# Antibody Fv substitutions against a Panicoideae helical-domain protein

The target was a bifunctional inhibitor/plant lipid transfer protein/seed storage helical domain-containing protein from Panicoideae.

Target sequence: MSPNVMLQLLVFSLVFTMFTTHQALGEKDCYHERDSVKHDCKKTIKINHPYDPPTAECIGAVKLSDMVCICRILTTDDEKEISVPKLLRLAEECNRPVPAGSKCGSQTVGH

Starting Fv, numbered sequentially along each chain: VH: QVQLVQSGAEVKKPGASVKVSCKASGYTFTKFLINWMRQAPGQGLEWMGWIYPKNGKTTYADKFQGRVTFTLDTSISTAYMELSRLRSDDTAVYYCARENSLPGALAYWGQGTLVTVSS VL: DVVMTQSPLSLPVTLGQPASISCRSSQSLVNSSGNSYLHWYLQKPGQSPQLLIYLASKRASGVPDRFSGSGSGTDFTLKISRVEAEDVGVYYCMQESANYYTFGQGTKLEIK

Predicted starting complex, target first:
């Protein structure tokens, strides 16, 4: 086994270990909840359309979700599909408000 | 017409389990949360938790965590509540209720199921 | 945990007179939208509870306008402008928080 291959495997292992340790120490896993809210609430929160009142299915998805966690894991690709201001309004209407000053995707929740 | 019809009264011994059914009609069963409550004789209402029929996800009140299980049979629009390791202080009327879309107010209630736990 | 306290626990009332029931929450029930997540139910003798008021002040479908709710945050009031015989029963407030619901102890309204 060449020294270069051993170094590459060591570097990969260290990067993988650091990444997985960061995940275990600091982040909650809510990716399924995010995907459920995106799917069930699409009419309510999609960009380039008015805020439509949420359906019962959308409300159920939000009530069973950690909205602070969803806000934390939103990607720039998510924000191409859904509006963060509408998501925040939806969260408040379902009595799952995201606290002012918190991050929500690329935005900070206003007062 | 939205309707929730519960199973009949039960008499159980301490240590047994009970399973109460709640059959829904007049709406799309999978769209709305089903809540469970109980009321001991002469006492107030106590919330036990909810289930979302679309995906079966549950939230249980802390007091009942580990003893209560909510299940579904969506093919017959029916929710179930099972309470295990029964004690005499589990004697109560058990209710299912459907939540409104928004807010979470409980607009539609089953008729109640009396569960009596005695030796 | 959010504690809901009702007063009075027993309320004898003369027919045709007003009645008032108080509900206090140990924590604020208002969110940033301004809504108070507090609901009122009536359980008539031998019946299941029925929804009267939602979001502190909004009457449920079919509820007579002699019933009104008020309050915000931690202090809430249910009023009946003129008590009728069919108003007899136990009145419950219920808070709606993010992860659980809590009922008040109940107020038994009786005709004296």
């Amino acid at each position: 086994m060449s020294p270069n291959v051993m170094l590459q495997l060591l570097v990969f292992s260290l990067v993988f270990t650091m990444f997985t340790t960061h995940q275990a120490l600091g982040e909650k896993d809510c990716y399924h909840e995010r995907d459920s809210v995106k799917h069930d609430c699409k009419k309510t929160i999609k960009i380039n359309h008015p805020y439509d009142p949420p359906t019962a299915e959308c409300i159920g998805a939000v009530k069973l979700s950690d909205m602070v966690c969803i806000c934390r894991i939103l990607t720039t690709d998510d924000e191409k599909e859904i509006s963060v201001p509408k998501l925040l309004r939806l969260a408040e209407e379902c009595n799952r408000p995201v606290p002012a000053g918190s991050k929500c995707g690329s935005q900070t929740v206003g007062h | 017409q939205v309707q929730l019809v519960q199973s009949g009264a039960e008499v159980k011994k301490p240590g047994a389990s009970v399973k109460v059914s709640c059959k829904a009609s007049g709406y799309t069963f999978t769209k709305f949360l089903i809540n469970w409550m109980r009321q001991a004789p002469g006492q107030g209402l106590e919330w036990m938790g909810w289930i979302y029929p679309k995906n079966g996800k549950t939230t249980y009140a802390d007091k009942f965590q580990g003893r209560v299980t909510f299940t579904l049979d969506t093919s017959i629009s029916t929710a179930y509540m099972e309470l295990s390791r029964l004690r005499s202080d589990d004697t109560a009327v058990y209710y299912c209720a459907r939540e409104n879309s928004l807010p979470g107010a409980l607009a539609y209630w089953g008729q109640g199921t009396l569960v009596t736990v005695s030796s | 945990d959010v504690v809901m306290t009702q007063s009075p626990l027993s309320l004898p009332v003369t027919l045709g007179q007003p009645a008032s029931i108080s509900c206090r929450s140990s924590q604020s029930l208002v969110n940033s939208s301004g809504n108070s997540y507090l609901h009122w139910y009536l359980q008539k003798p031998g019946q299941s509870p029925q929804l009267l008021i939602y979001l502190a002040s909004k009457r449920a479908s079919g509820v007579p306008d002699r019933f009104s709710g008020s309050g915000s945050g931690t202090d809430f009031t249910l009023k009946i402008s003129r008590v009728e015989a069919e108003d007899v029963g136990v009145y419950y407030c219920m808070q709606e928080s993010a992860n659980y619901y809590t009922f008040g102890q109940g107020t038994k309204l009786e005709i004296k």

All structures and outcomes described here were predicted by computation, and none was measured in an experiment.

## Round 1: light-chain Y101L

Light-chain Y101L, in CDR-L3, weakened the modelled interaction relative to the starting design, which remained the baseline. The tyrosine had only grazed target K63, and the leucine variant could not be placed reliably on the target. So faint a contact explained little, although leucine lacks both the reach and the hydroxyl with which tyrosine can engage a lysine.

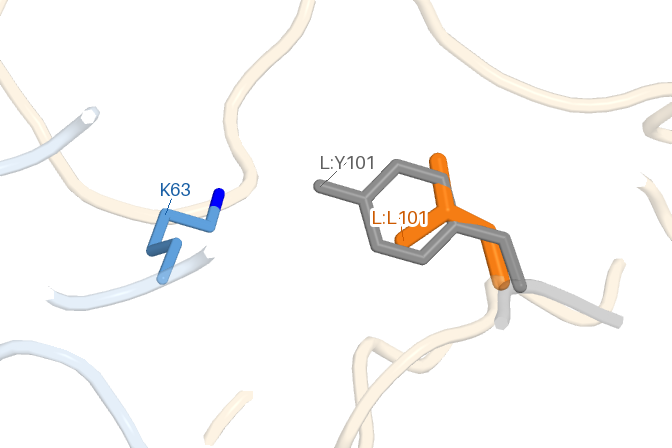
Light-chain Y101L beside target K63, with the old side chain in gray, the new one in orange and the target in blue. In every panel, a dashed line is a polar contact in that particular model; the text goes by what most predictions agree on, which may be fewer bonds.

## Round 2: light-chain Y37L

With light-chain Y37L, in CDR-L1, the Fv was predicted to bind more weakly, and the substitution was dropped. The tyrosine had hydrogen-bonded to the backbone of target E93 and rested against target N95. No dependable binding geometry emerged for leucine, whose branched side chain may have been a poor replacement for a flat ring.

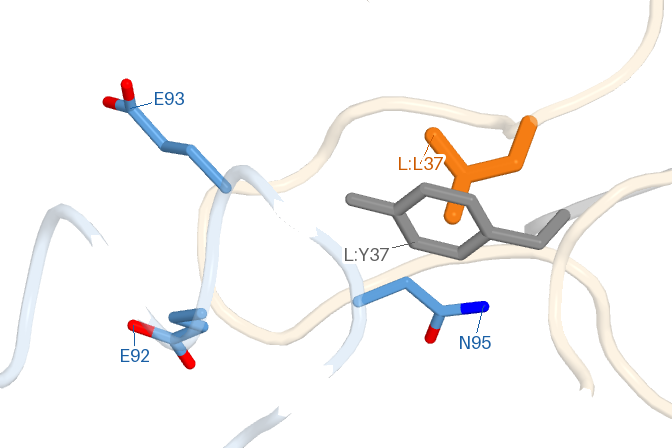
Light-chain Y37L with target E92, E93 and N95.

## Round 3: heavy-chain K57H

The modelled interaction became weaker with heavy-chain K57H, in CDR-H2, so lysine stayed. It had formed a salt bridge with target E33, packed against target L64 and hydrogen-bonded to that residue's backbone. Histidine is shorter and mostly uncharged, so it probably could not do the same, but its complex was too uncertain to interpret.

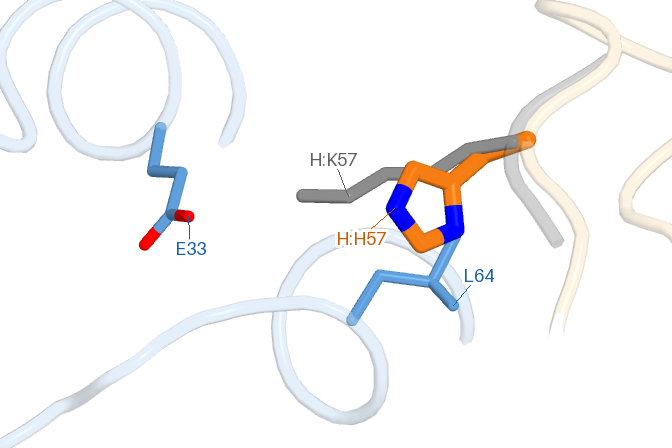
Heavy-chain K57H with target E33 and L64.

## Round 4: light-chain A98P

Light-chain A98P, in CDR-L3, strengthened the modelled interaction and entered the baseline. Like alanine, proline lay against target R96 and hydrogen-bonded to it through the backbone. Elsewhere, the backbone of light-chain S32 gained a hydrogen bond to target E92. The unchanged local contacts did not explain the gain, which may have come from a small adjustment of the loops.

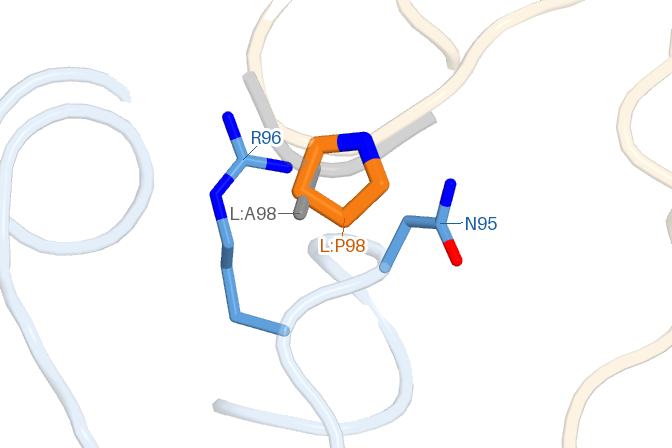
Light-chain A98P with target N95 and R96.

## Round 5: heavy-chain S101G

Heavy-chain S101G, in CDR-H3, left predicted binding essentially unchanged and was not carried forward. Serine had packed against target A56, whereas glycine made a backbone hydrogen bond to target K63. In this background, one contact may have compensated for the other.

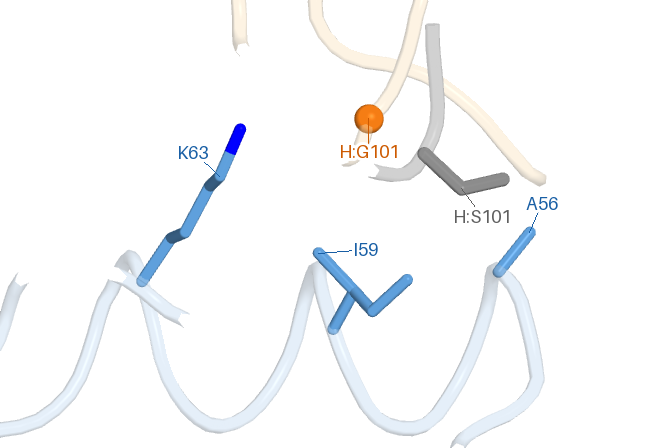
Heavy-chain S101G with target A56, I59 and K63.

## Round 6: light-chain Y37F

With light-chain Y37F, the Fv was predicted to bind more tightly, and this variant became the baseline. In the preceding baseline, the tyrosine had touched target N95 but no longer bonded to target E93. Phenylalanine preserved that packing, while heavy-chain K54 gained a salt bridge with target E57. Together with round 2, this suggested that the aromatic ring mattered and the hydroxyl was dispensable.

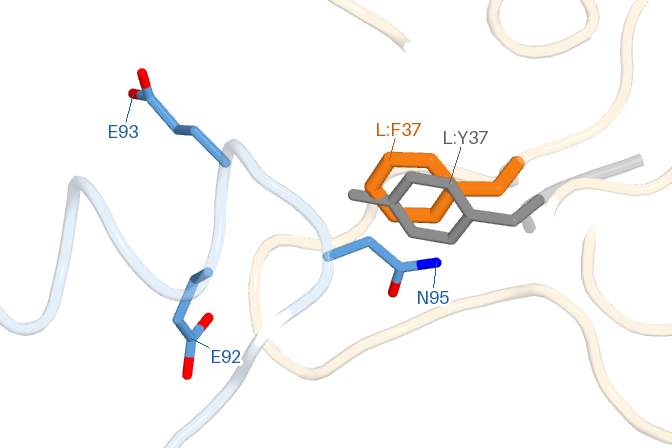
Light-chain Y37F with target E92, E93 and N95.

## Round 7: heavy-chain L33F

The modelled interaction became stronger with heavy-chain L33F, in CDR-H1, and the substitution was kept. Leucine had scarcely reached target G60 and L64, but phenylalanine packed against both and against target K63. Glycine leaves a shallow hollow on a helix, which the ring plausibly covered.

That packing apparently outweighed losses elsewhere. Heavy-chain Y52 lost its hydrogen bond to the backbone of target E57, heavy-chain K54 its salt bridge with the same residue, and light-chain E96 its salt bridge with target K63.

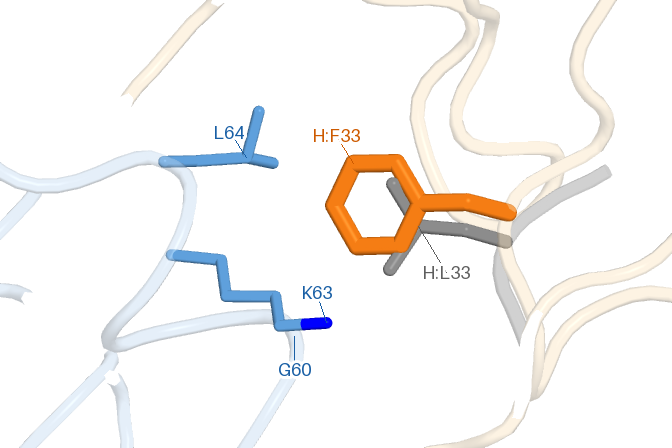
Heavy-chain L33F with target G60, K63 and L64.

## Round 8: light-chain P98S

Light-chain P98S tightened predicted binding, so serine replaced proline in the baseline. Proline had rested on target R96, which serine only brushed. New packing joined heavy-chain W50 to target K63 and light-chain F37 to target C94, and heavy-chain K54 recovered its salt bridge with target E57. Meanwhile, heavy-chain L102 lost its packing against target I59 and E93, and light-chain N31 its bond to the backbone of target E92.

Since serine surpassed proline, which had surpassed alanine, rigidity alone could not account for the series. The position may instead have influenced how the surrounding loops settled on the target.

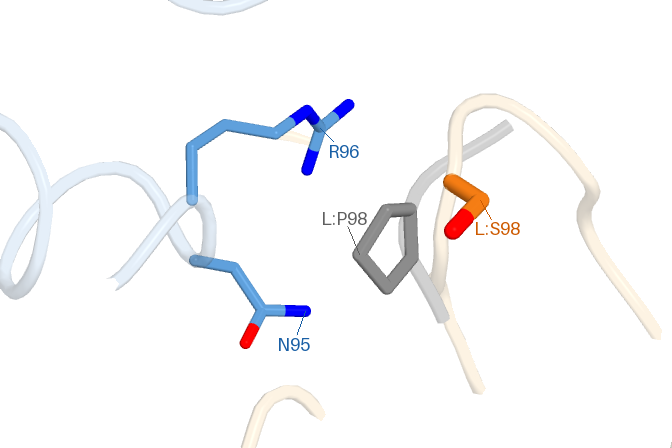
Light-chain P98S with target N95 and R96.

## Round 9: light-chain N99D

With light-chain N99D, in CDR-L3, the Fv was predicted to bind far more weakly, and the baseline stood. Asparagine had packed against target K63 and hydrogen-bonded both to its backbone and to target R96. Aspartate made only a salt bridge with target R96, and other losses included the side-chain hydrogen bond from light-chain E96 to target N95. An amide can donate a hydrogen bond to a backbone carbonyl and a carboxylate cannot, which may explain why the added charge pair did not compensate.

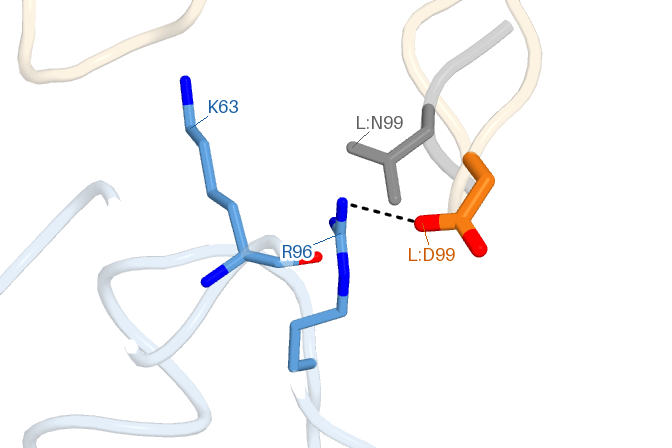
Light-chain N99D with target K63 and R96.

## Round 10: light-chain E96P

Light-chain E96P, also in CDR-L3, made the modelled interaction much weaker and was discarded. Glutamate had formed a salt bridge with target R96 and bonded to target N95 through both backbone and side chain. Proline kept only the backbone bond, and light-chain N99 lost its hold on target K63. New contacts, including heavy-chain P103 against target C94, apparently could not replace those of the acidic side chain.

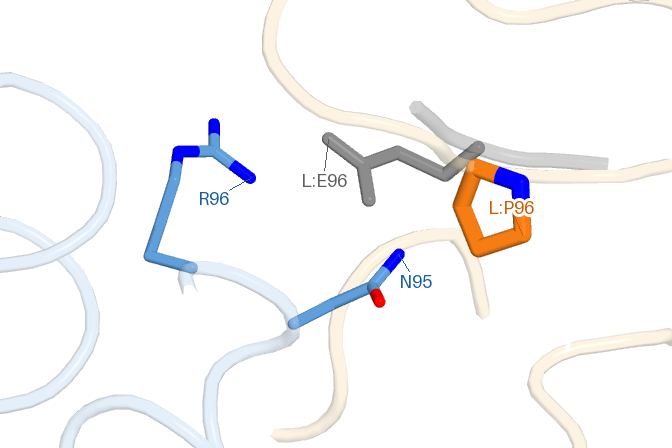
Light-chain E96P with target N95 and R96.

## Round 11: heavy-chain S101G

On the current baseline, heavy-chain S101G weakened predicted binding sharply and was not adopted. Serine had lightly touched target A56 and I59, and glycine again bonded through its backbone to target K63. Heavy-chain L102 regained target I59 and E93, but heavy-chain W50 lost its packing against target K63 and L64, and heavy-chain K54 its salt bridge with target E57. A substitution that was neutral in round 5 thus seemed to disturb an arrangement established since then.

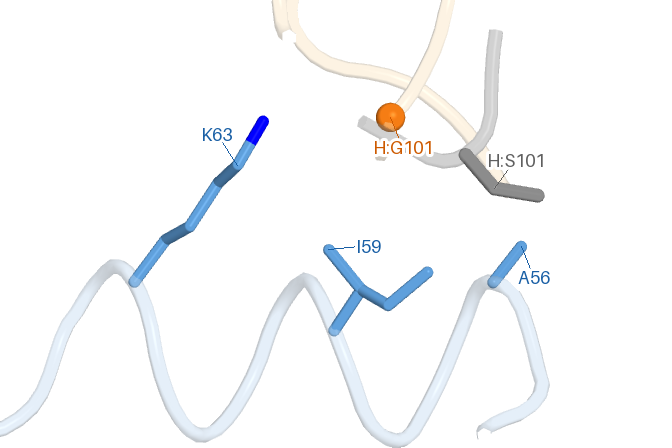
Heavy-chain S101G with target A56, I59 and K63.

## Round 12: heavy-chain P103Y

The modelled interaction became far weaker with heavy-chain P103Y, in CDR-H3, so proline was retained. It had made glancing contact with target I59, K63 and C94, of which tyrosine skimmed only K63. Light-chain F37 came away from target C94, and heavy-chain K54 lost its salt bridge with target E57. Proline may have maintained a compact loop shape that the bulky tyrosine could not.

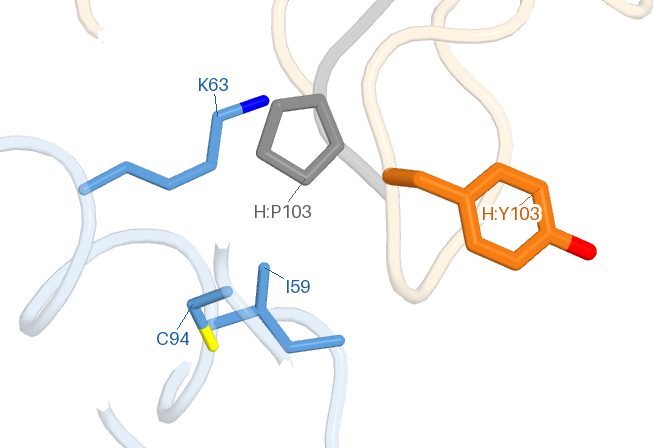
Heavy-chain P103Y with target I59, K63 and C94.

## Round 13: heavy-chain S101L

Heavy-chain S101L was predicted to bind much more weakly, leaving the baseline unchanged. Leucine packed against target A56 and I59, which serine had only brushed, and added a backbone hydrogen bond to target K63. However, heavy-chain F32 lost its packing against target A56, as did heavy-chain F33 and W50 against target K63. As with glycine in round 11, closer CDR-H3 contact appeared to come at the expense of aromatic packing.

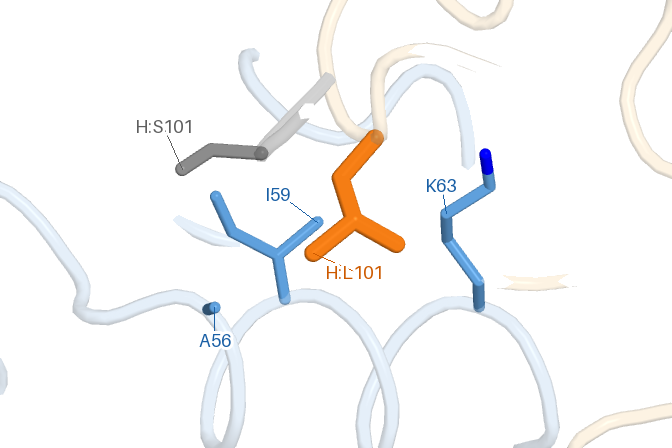
Heavy-chain S101L with target A56, I59 and K63.

## Round 14: heavy-chain F33W

Heavy-chain F33W greatly weakened the modelled interaction and was rejected. Phenylalanine had covered target G60, K63 and L64, whereas tryptophan yielded no trustworthy complex. The series suggested a narrow steric preference, with leucine too small and tryptophan too large.

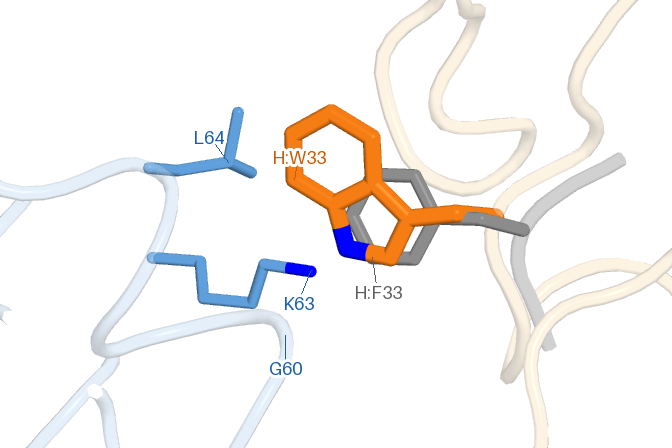
Heavy-chain F33W with target G60, K63 and L64.

## Heavy-chain L33F + light-chain Y37F + light-chain A98S

The best design was the baseline established in round 8, which was predicted to bind far more tightly than the starting Fv and had a confidently modelled interface.

Final sequence: VH: QVQLVQSGAEVKKPGASVKVSCKASGYTFTKFFINWMRQAPGQGLEWMGWIYPKNGKTTYADKFQGRVTFTLDTSISTAYMELSRLRSDDTAVYYCARENSLPGALAYWGQGTLVTVSS VL: DVVMTQSPLSLPVTLGQPASISCRSSQSLVNSSGNSFLHWYLQKPGQSPQLLIYLASKRASGVPDRFSGSGSGTDFTLKISRVEAEDVGVYYCMQESSNYYTFGQGTKLEIK

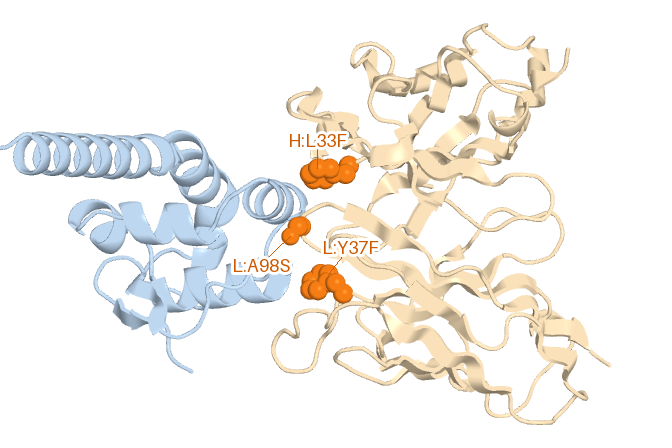
The final complex, with the target in pale blue, the binder in pale orange and the side chains that differ from the start as orange spheres.

On the target helix spanning A56 to L64, the predictions favored aromatic packing. This came from phenylalanine at heavy-chain position 33, lying over target G60, together with heavy-chain F32, W50 and Y52. Complementary charges surrounded this patch: heavy-chain K54 paired with target D40 and E57, and heavy-chain E99 with target K63. Light-chain Y101 hydrogen-bonded to the same lysine, while the long side chains of heavy-chain K31 and K57 rested on target E57 and L64, respectively.

Around target C94 to R96, the predictions favored phenylalanine at light-chain position 37, glutamate at 96 and a neutral amide at 99 that linked target K63 and R96. Light-chain S98 and heavy-chain S101 and P103 were preferred despite making little direct contact.

In the final background, the predictions disfavored tryptophan at heavy-chain position 33, glycine or leucine at 101 and tyrosine at 103, as well as proline at light-chain position 96 and aspartate at 99. In the starting background, they disfavored histidine at heavy-chain position 57 and leucine in place of the rings at light-chain positions 37 and 101.